Researcher: The target is a DUF1064 domain-containing protein: MKTPLRPRHKFHAKPTVNDGIRFASKKEAARYETLKLLQTAGEVLFFLRQTRFHLPGGTSWACDFLVFWADDHVSVEDVKGMRTEAFKRAKKQVEALYPIEIEEL

The starting nanobody, numbered sequentially along its chain, is: EVQLVESGGGLVQPGGSLTLSCAASGFTFSKFLMAWYRQAPGKKRELVAYITPPGIASYMKSVKGRFTISRDNAKNSVYLQMNSLRAEDTAVYYCAAFRRGGPSDYWGQGTLVTVSS

Here is the predicted structure of the unmutated complex.
């Protein structure tokens, strides 16, 4: 498997690959490693990646991590850090339609 | 502002002992999983031990029985007692804190442990 090209040039964003998974950023990859540690430690029961929430109009939004905690809490995590207008709208729609609160990391 | 400050590193002979300390501030310490990592020259950083909020500890195979991690929630501190030190334990040791949700991990600057005759 090959990272799309590399010349990187002086460009900044660069995919990170862990466990054969390609992550959009180092921050997302670091959260993945933290969740694995927390699962091993018994704090997280399990987690899912890139989980889609369906929205009106046939669109969807995907969180980075859907996490099931040992105390029966469930969290929906987004590890992007950029709050575009599209993201703000999607967050509002998801939180209105689903009984969850998106955690922005 | 969050800080993790390690101390206790130094030069010690094989078979000797050291206690590392990590003082934490700026967050609710009792809710975090605390861990020690180490990084030897030319190697990837590796997990050495962790201790959960309720106090359950785990260790990597090569240190089990020689190292003991503990925490003192009243002092916001985590410790690593290292006994029977070997040359391969030489590394920079980092304190790390991992939380549920929110901003992710906190890391200290590291303390050097050198085990050498």
């Amino acid at each position: 498997m090959k990272t799309p090209l590399r010349p990187r040039h002086k460009f900044h964003a660069k995919p990170t690959v862990n466990d054969g998974i390609r992550f959009a950023s180092k921050k997302e990859a670091a959260r993945y490693e933290t969740l694995k540690l927390l699962q091993t430690a018994g704090e997280v029961l399990f987690f899912l990646r890139q989980t889609r929430f369906h929205l009106p109009g046939g669109t969807s939004w995907a969180c980075d991590f859907l996490v099931f905690w040992a105390d029966d809490h469930v969290s929906v995590e987004d590890v992007k850090g950029m709050r575009t207008e599209a993201f703000k709208r999607a967050k509002k729609q998801v939180e209105a339609l689903y009984p969850i609160e998106i955690e922005e990391l | 502002e969050v800080q993790l400050v390690e101390s206790g590193g130094g030069l010690v002979q094989p078979g000797g002992s050291l206690t590392l300390s990590c003082a934490a501030s700026g967050f609710t310490f009792s809710k975090f999983l605390m861990a020690w990592y180490r990084q030897a020259p030319g190697k990837k950083r590796e997990l050495v031990a962790y201790i959960t909020p309720p106090g359950i500890a785990s260790y990597m195979k090569s240190v089990k029985g020689r190292f003991t991690i503990s925490r003192d929630n009243a002092k916001n501190s985590v410790y690593l007692q290292m006994n029977s030190l070997r040359a391969e334990d030489t590394a920079v040791y980092y304190c790390a804190a991992f939380r549920r949700g929110g901003p992710s991990d906190y890391w200290g600057q590291g303390t050097l442990v050198t085990v050498s005759s």

Modeller: All structures and binding outcomes here are computed predictions, not measurements.

Researcher: Is the interaction with the target likely to be reinforced by Phe98→Leu and Arg99→Gly in the binder's CDR3?

Modeller: Yes, likely reinforced. Leu98 rests against the target's Thr34 and Leu37, as phenylalanine does. Arg99 only grazes target Arg31 and Leu38, whereas Gly99 hydrogen-bonds to Arg31 through its backbone. The binder's framework Leu47 also gains contact with target Leu37. Glycine may let the loop settle closer, but neither mutation can be credited alone. Both enter the baseline.

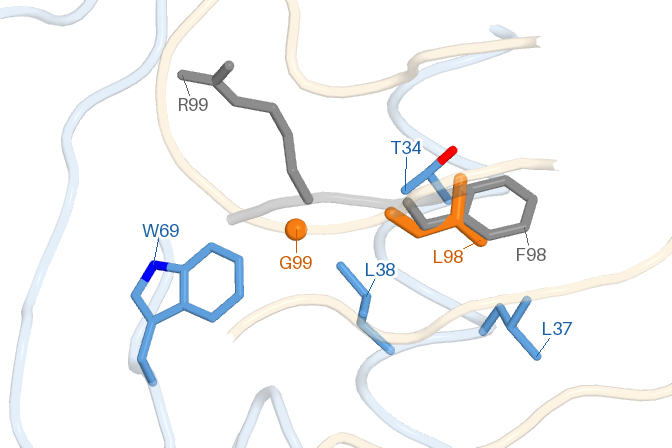
Phe98→Leu and Arg99→Gly, with old side chains in gray, new ones in orange, and target Thr34, Leu37, Leu38 and Trp69 in blue. Here and below, any dashes link polar atoms that lie close in one sampled model; the discussion ignores those that don't recur across predictions.

Researcher: How does Arg100→Trp, also in CDR3, compare with that baseline?

Modeller: It probably underperforms by a wide margin. Arg100 lies against the target's Trp69 and His73 and forms a salt bridge with its Asp71. Tryptophan cannot supply that charge, which may matter, but the variant has no reliable predicted pose from which to read new contacts.

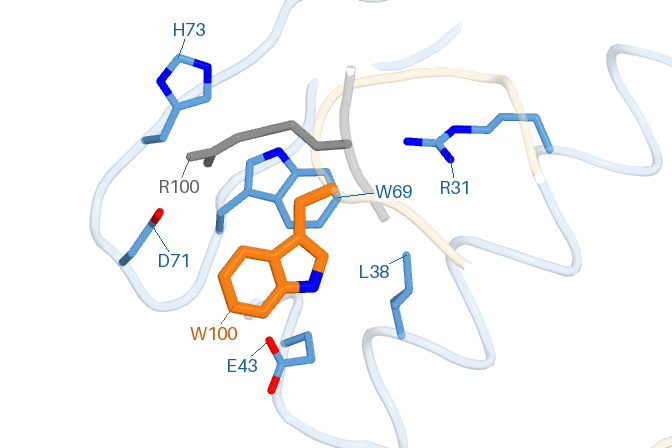
Arg100→Trp laid onto the baseline pose, with target residues including Trp69, Asp71 and His73.

Researcher: Is the Pro53→Thr variant, in CDR2, a weaker or stronger partner?

Modeller: Stronger, it appears. Proline simply sits against the target's Glu43. Threonine keeps that contact and adds hydrogen bonds through both backbone and side chain, plausibly because it has the backbone NH and hydroxyl that proline lacks. Binder Leu33 now reaches Glu43 too. Thr53 joins the baseline.

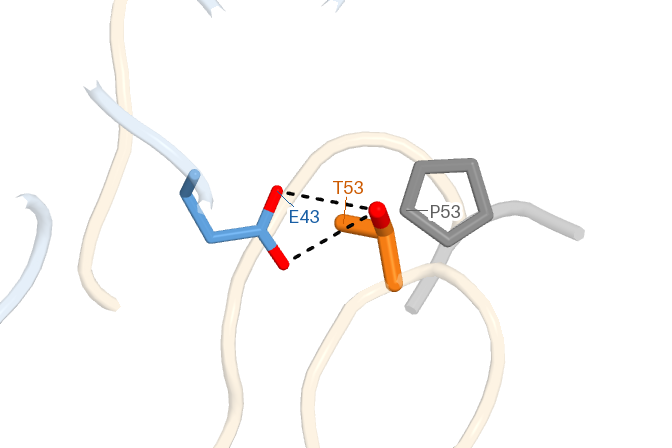
Pro53→Thr beside target Glu43.

Researcher: Are Leu33→Pro in CDR1 and Ser104→Glu in CDR3 likely to reinforce the interaction?

Modeller: No, they likely undermine it severely. In the baseline, Leu33 nestles against target Leu38 and Glu43, while Ser104 has no consistent partner. The variant cannot be placed with confidence. Proline might remove that packing or distort the backbone, though its effect cannot be separated from the glutamate's.

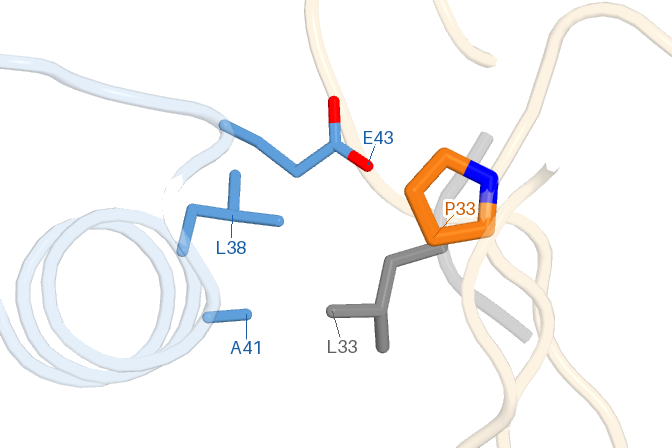
Leu33→Pro near target Leu38, Ala41 and Glu43.

Researcher: How does Arg100→Trp fare when paired with Asp105→Asn in the same loop?

Modeller: It probably underperforms the baseline. The binder adopts a different pose, with Trp100 against the target's His12 to Pro15 stretch, Lys36, Leu37 and Thr40, away from the arginine's site at Asp71. Binder Asp105 touches and hydrogen-bonds to target Thr34, but Asn105 only brushes Ala41. The new contacts apparently do not repay the lost ones.

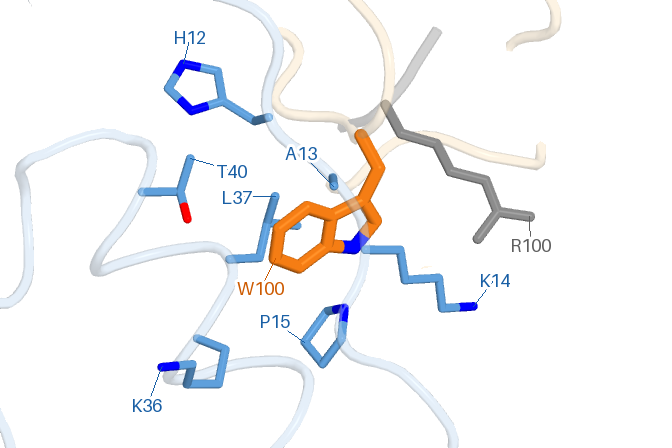
Arg100→Trp with the old binder laid onto the new pose, near target His12 to Pro15, Lys36, Leu37 and Thr40.

Researcher: Do Thr52→Ile and Thr53→Asp in CDR2 make a weaker or stronger partner?

Modeller: Much weaker, the prediction suggests. In the baseline, Thr52 leans on target Ala41 and Thr53 hydrogen-bonds to target Glu43. No dependable pose emerges for the variant. Repulsion between aspartate and Glu43 is plausible, but the bulkier isoleucine could also contribute.

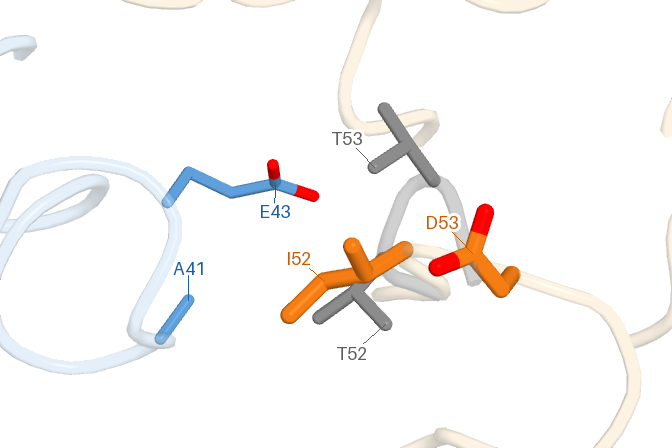
Thr52→Ile and Thr53→Asp laid onto the baseline pose, beside target Ala41 and Glu43.

Researcher: Is Gly102→Ser in CDR3 likely to reinforce the interaction?

Modeller: Yes, likely so. Glycine hardly reaches the target's Leu105, whereas serine hydrogen-bonds to the backbone of target Glu104. Binder Ser104 also settles against Leu105, although binder Leu98 loses contact with target Leu37. A small polar side chain seems to secure this part of the loop to the end of the target chain. Ser102 is carried forward.

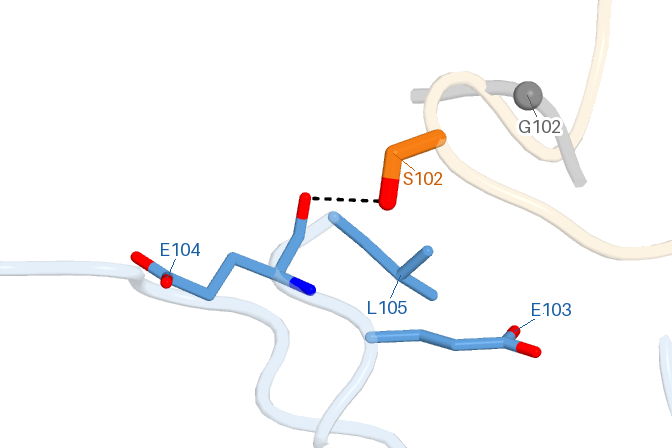
Gly102→Ser beside target Glu103, Glu104 and Leu105.

Researcher: How does Ser104→Trp, further along CDR3, compare with the updated baseline?

Modeller: It probably falls short. In this baseline, Ser104 hydrogen-bonds to target Arg31 as well as touching Leu105. Tryptophan gives up both and lies against target Lys27, perhaps because its ring is too large for the serine's space.

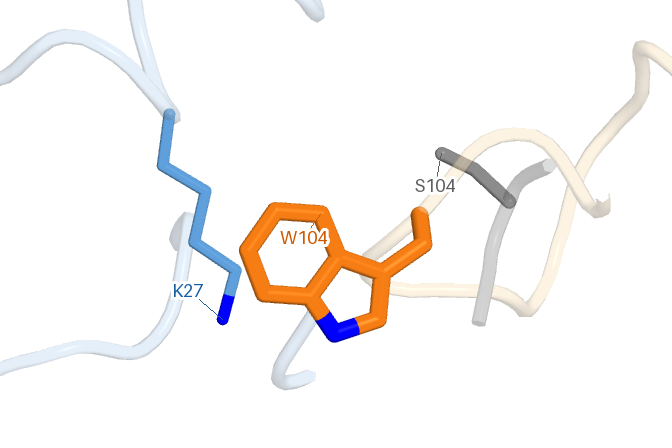
Ser104→Trp near target Lys27, with the old binder laid onto the new pose.

Researcher: Is the Thr53→Ala variant a weaker or stronger partner?

Modeller: Weaker, as modelled. Alanine keeps the backbone hydrogen bond to target Glu43 but loses the side-chain bond and packing, and binder Leu33 also parts from Glu43. This suggests that threonine's value goes beyond freeing the backbone from proline.

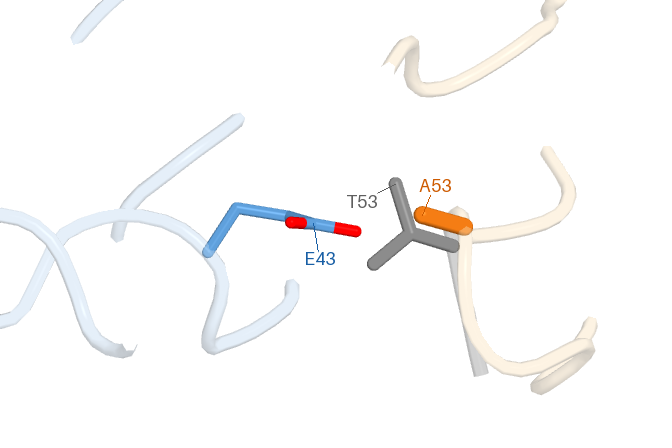
Thr53→Ala beside target Glu43.

Researcher: Is the interaction likely to be reinforced by Ser102→Thr?

Modeller: No, likely left about as is. Threonine loses serine's hydrogen bond to the backbone of target Glu104 and only skims Glu103, Glu104 and Leu105. The contacts do not explain why that costs so little. The baseline keeps serine.

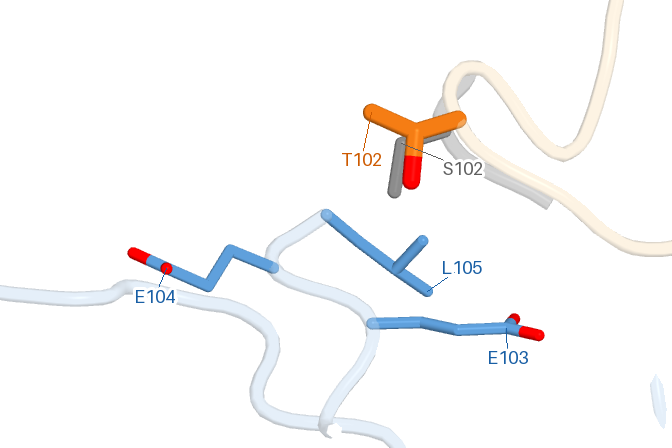
Ser102→Thr beside target Glu103, Glu104 and Leu105.

Researcher: How do Ser102→Asn and Ser104→Asp together affect the binder?

Modeller: The variant probably underperforms the baseline badly. Asn102 loses the bond to target Glu104, barely meeting Arg31 and Leu105. Asp104 trades target Arg31 and Leu105 for a salt bridge with Lys27. Elsewhere, binder Leu98 meets target Leu37, binder Pro103 meets target Leu105, and binder Asp105 forms a salt bridge with target Arg31. These additions seem not to replace what the serines provide.

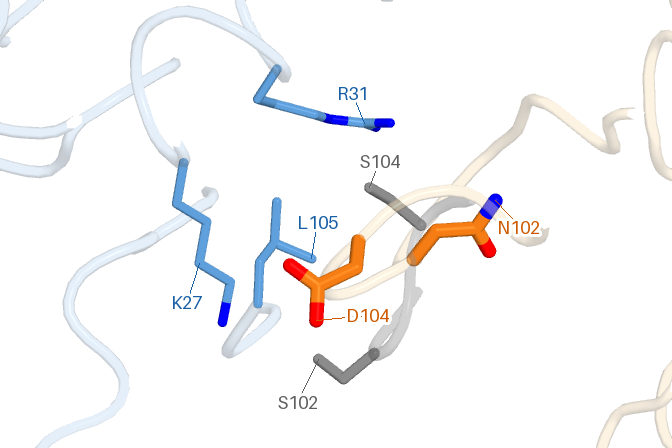
Ser102→Asn and Ser104→Asp near target Lys27, Arg31 and Leu105, with the old binder laid onto the new pose.

Researcher: Do Arg100→Val and Gly101→Arg in CDR3 give a weaker or stronger partner?

Modeller: Far weaker, by prediction. Arg101 takes over the site at target Trp69, Asp71 and His73, salt bridge included, while Val100 touches target Glu43 and Trp69. The pose shifts, and the hydrogen bonds from binder positions 99, 101 and 102 to target Arg31, Glu103 and Glu104 disappear, as does binder Leu33's contact with Glu43. Binder Leu98, Pro103 and Asp105 make the same gains as in the previous variant. Moving the arginine along seems to pull the loop out of register.

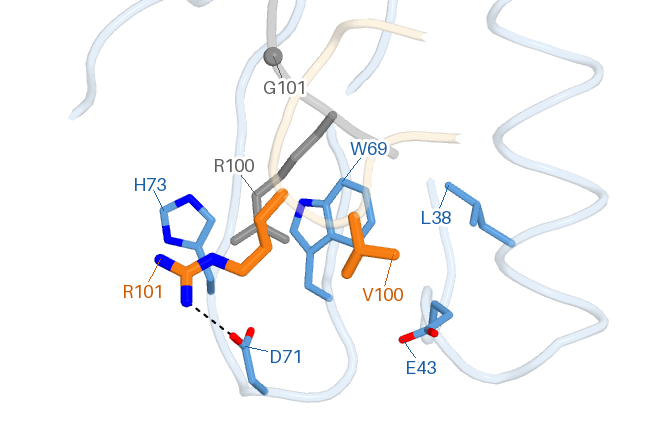
Arg100→Val and Gly101→Arg near target Glu43, Trp69, Asp71 and His73, with the old binder laid onto the new pose.

Researcher: Is Gly101→Arg combined with Thr52→Leu likely to reinforce the interaction?

Modeller: No, likely greatly undermined. Arg101 again reaches target Trp69, Asp71 and His73, giving up glycine's backbone bond to Glu103. Leu52 keeps target Ala41 and adds Glu43, but the pose shifts and binder Thr53 loses its hydrogen bonds to Glu43. Binder Leu33 swaps Glu43 for target Leu37, binder Ile56 reaches Ala41, and the backbone of binder Arg100 bonds to target Arg31. Either mutation could drive the rearrangement.

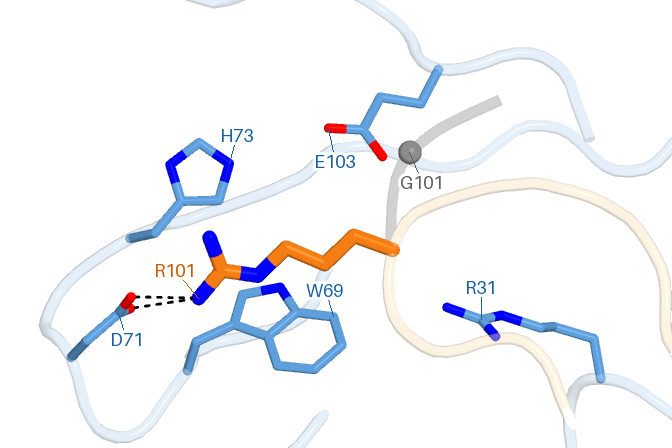
Gly101→Arg among target Arg31, Trp69, Asp71, His73 and Glu103.

Researcher: How does Arg100→Lys compare with the baseline?

Modeller: It probably does far worse. Lysine retains the contacts with target Trp69 and His73 and the salt bridge to Asp71. Binder Ser104 loses target Leu105, while binder Ser102 meets target Glu103 and binder Asp105 pairs with target Arg31. These changes hardly explain so large a drop. Arginine's flat guanidinium group may suit the aromatic rings and carboxylate better than lysine's amine does.

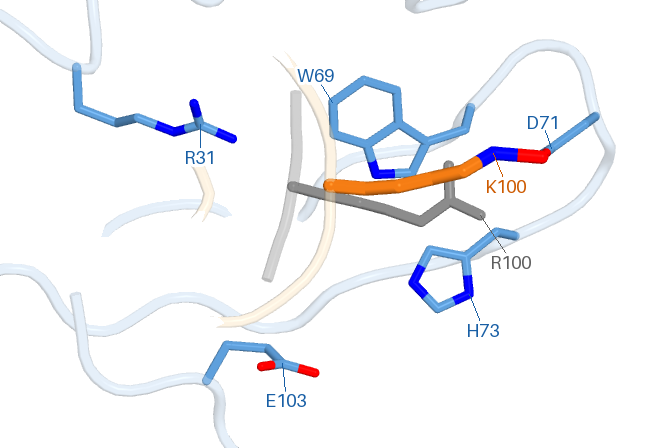
Arg100→Lys among target Arg31, Trp69, Asp71, His73 and Glu103.

Researcher: Is the Arg100→Tyr variant a weaker or stronger partner?

Modeller: Much weaker, it appears. Tyrosine still lies against target Trp69 and His73, but offers Asp71 a neutral hydrogen bond in place of a salt bridge. Taken with lysine, this suggests that the site wants flat shape and positive charge together.

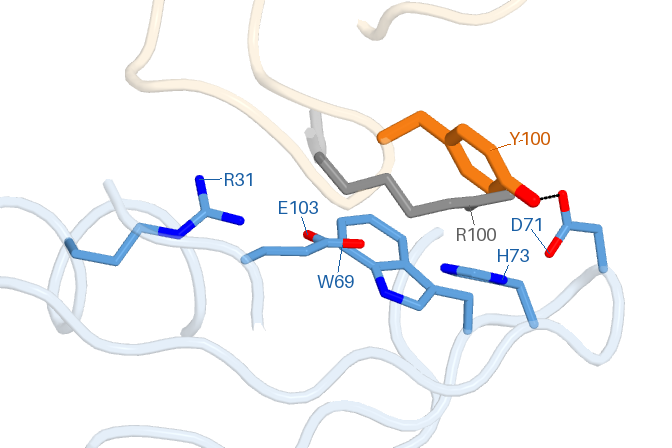
Arg100→Tyr among target Arg31, Trp69, Asp71, His73 and Glu103.

Researcher: Are Thr53→Gln and Ser104→Tyr likely to reinforce the interaction?

Modeller: No, they likely undermine it sharply. Gln53 hydrogen-bonds to target Glu43 but lacks threonine's backbone bond and packing. Tyr104 leaves target Arg31 and Leu105 without finding a stable partner. Binder Thr52 and Ser102 lose target Ala41 and Glu104 respectively, though binder Leu98 regains target Leu37. Either larger side chain may fit poorly.

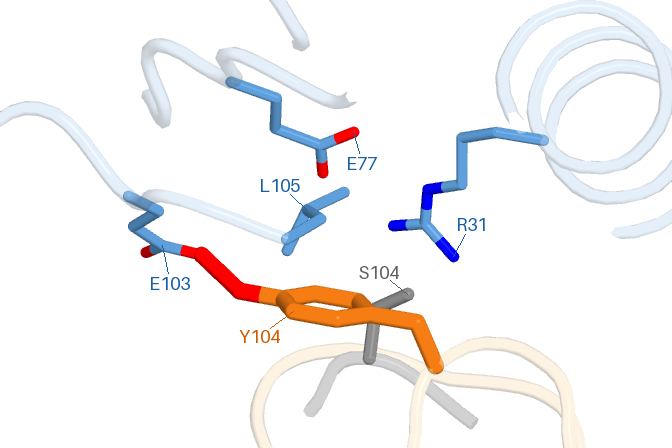
Ser104→Tyr near target Arg31, Glu77, Glu103 and Leu105.

Researcher: How does Ser104→Asp fare on its own?

Modeller: It probably underperforms the baseline. Aspartate again abandons target Arg31 and Leu105 for a salt bridge with Lys27. Binder Leu98 regains target Leu37 and binder Asp105 bonds to target Thr34, but binder Ser102 loses its bond to target Glu104. The new charge pair may draw the loop away from a better position.

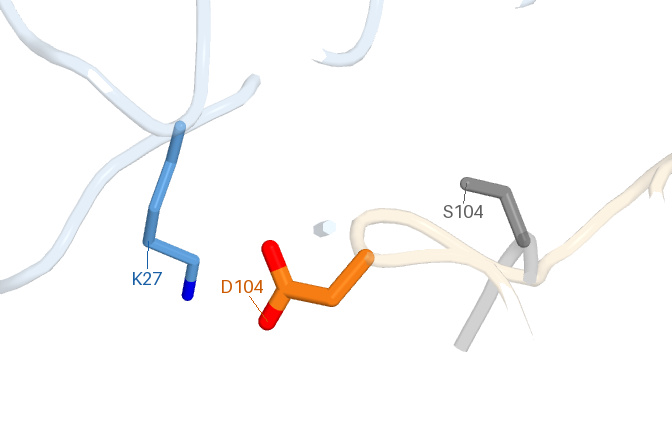
Ser104→Asp near target Lys27, with the old binder laid onto the new pose.

Researcher: Does Ser104→Thr make a weaker or stronger partner?

Modeller: Weaker, in the prediction. Threonine keeps the hydrogen bond to target Arg31 and the contact with Leu105, and adds packing against Arg31. The contacts give no clear reason for the decline, though the extra methyl group might crowd the site.

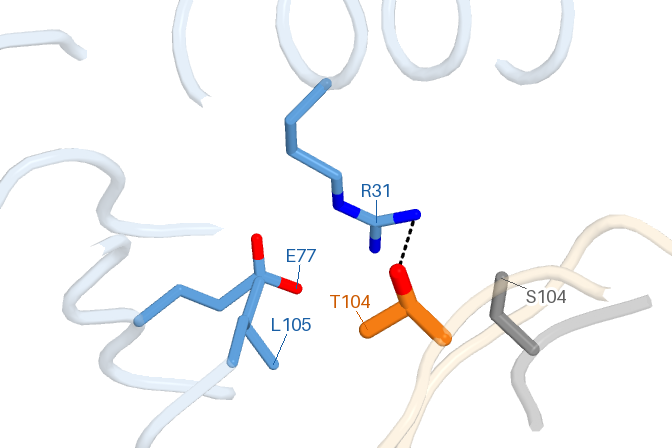
Ser104→Thr near target Arg31, Glu77 and Leu105.

Researcher: Is the interaction likely to be reinforced by Thr53→Arg and Gly101→Arg?

Modeller: No, likely undermined by a large margin. Arg53 keeps the backbone bond and packing with target Glu43, replacing the hydroxyl's hydrogen bond with a salt bridge. Arg101 exchanges glycine's backbone bond to target Glu103 for another salt bridge, and binder Leu33 loses Glu43. Long charged side chains are costly to immobilize and strip of water, which may outweigh the attraction, but neither mutation is isolated here.

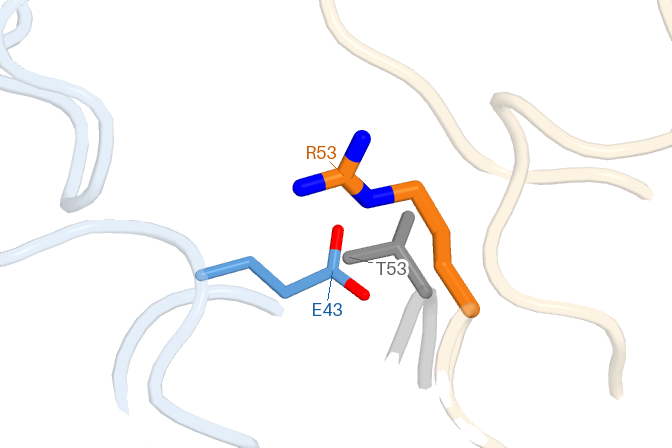
Thr53→Arg beside target Glu43.

Researcher: Which design comes out best overall?

Modeller: The one carrying Pro53→Thr, Phe98→Leu, Arg99→Gly and Gly102→Ser. It is predicted to bind far better than the start, with a confidently modelled interface. Its sequence is: EVQLVESGGGLVQPGGSLTLSCAASGFTFSKFLMAWYRQAPGKKRELVAYITTPGIASYMKSVKGRFTISRDNAKNSVYLQMNSLRAEDTAVYYCAALGRGSPSDYWGQGTLVTVSS

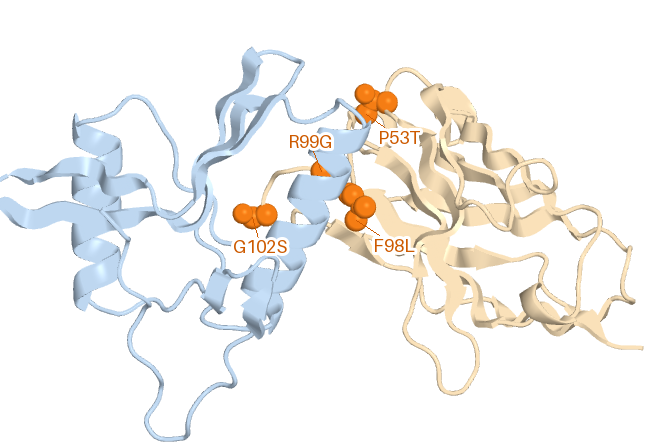
The final complex, with the target in pale blue, the binder in pale orange and side chains that differ from the start as orange spheres.

Researcher: What does this target want from a binder?

Modeller: The predictions favor mostly nonpolar packing along the target's helix at Thr34, Leu37, Leu38 and Ala41, supplied by binder Leu33, Leu47, Tyr50, Thr52 and Leu98. Beside that patch, they favor threonine at binder position 53, holding target Glu43 through both backbone and hydroxyl, and arginine at 100, meeting target Trp69, Asp71 and His73.

Around that arginine, they favor small CDR3 residues. Gly99 and Gly101 offer backbone hydrogen bonds to target Arg31 and Glu103. Ser102 bonds to the backbone of target Glu104, though threonine does about as well, and Ser104 engages target Arg31 and Leu105.

They disfavor replacing binder Arg100, even with lysine, trimming Thr53 to alanine, or enlarging Ser104. Proline at 33, bulkier residues at 52, charged or longer ones at 53 and arginine at 101 also look risky, though each appears only alongside another mutation. Overall, the predictions favor preserving the compact hydrogen-bonded fit over adding bulk or new salt bridges.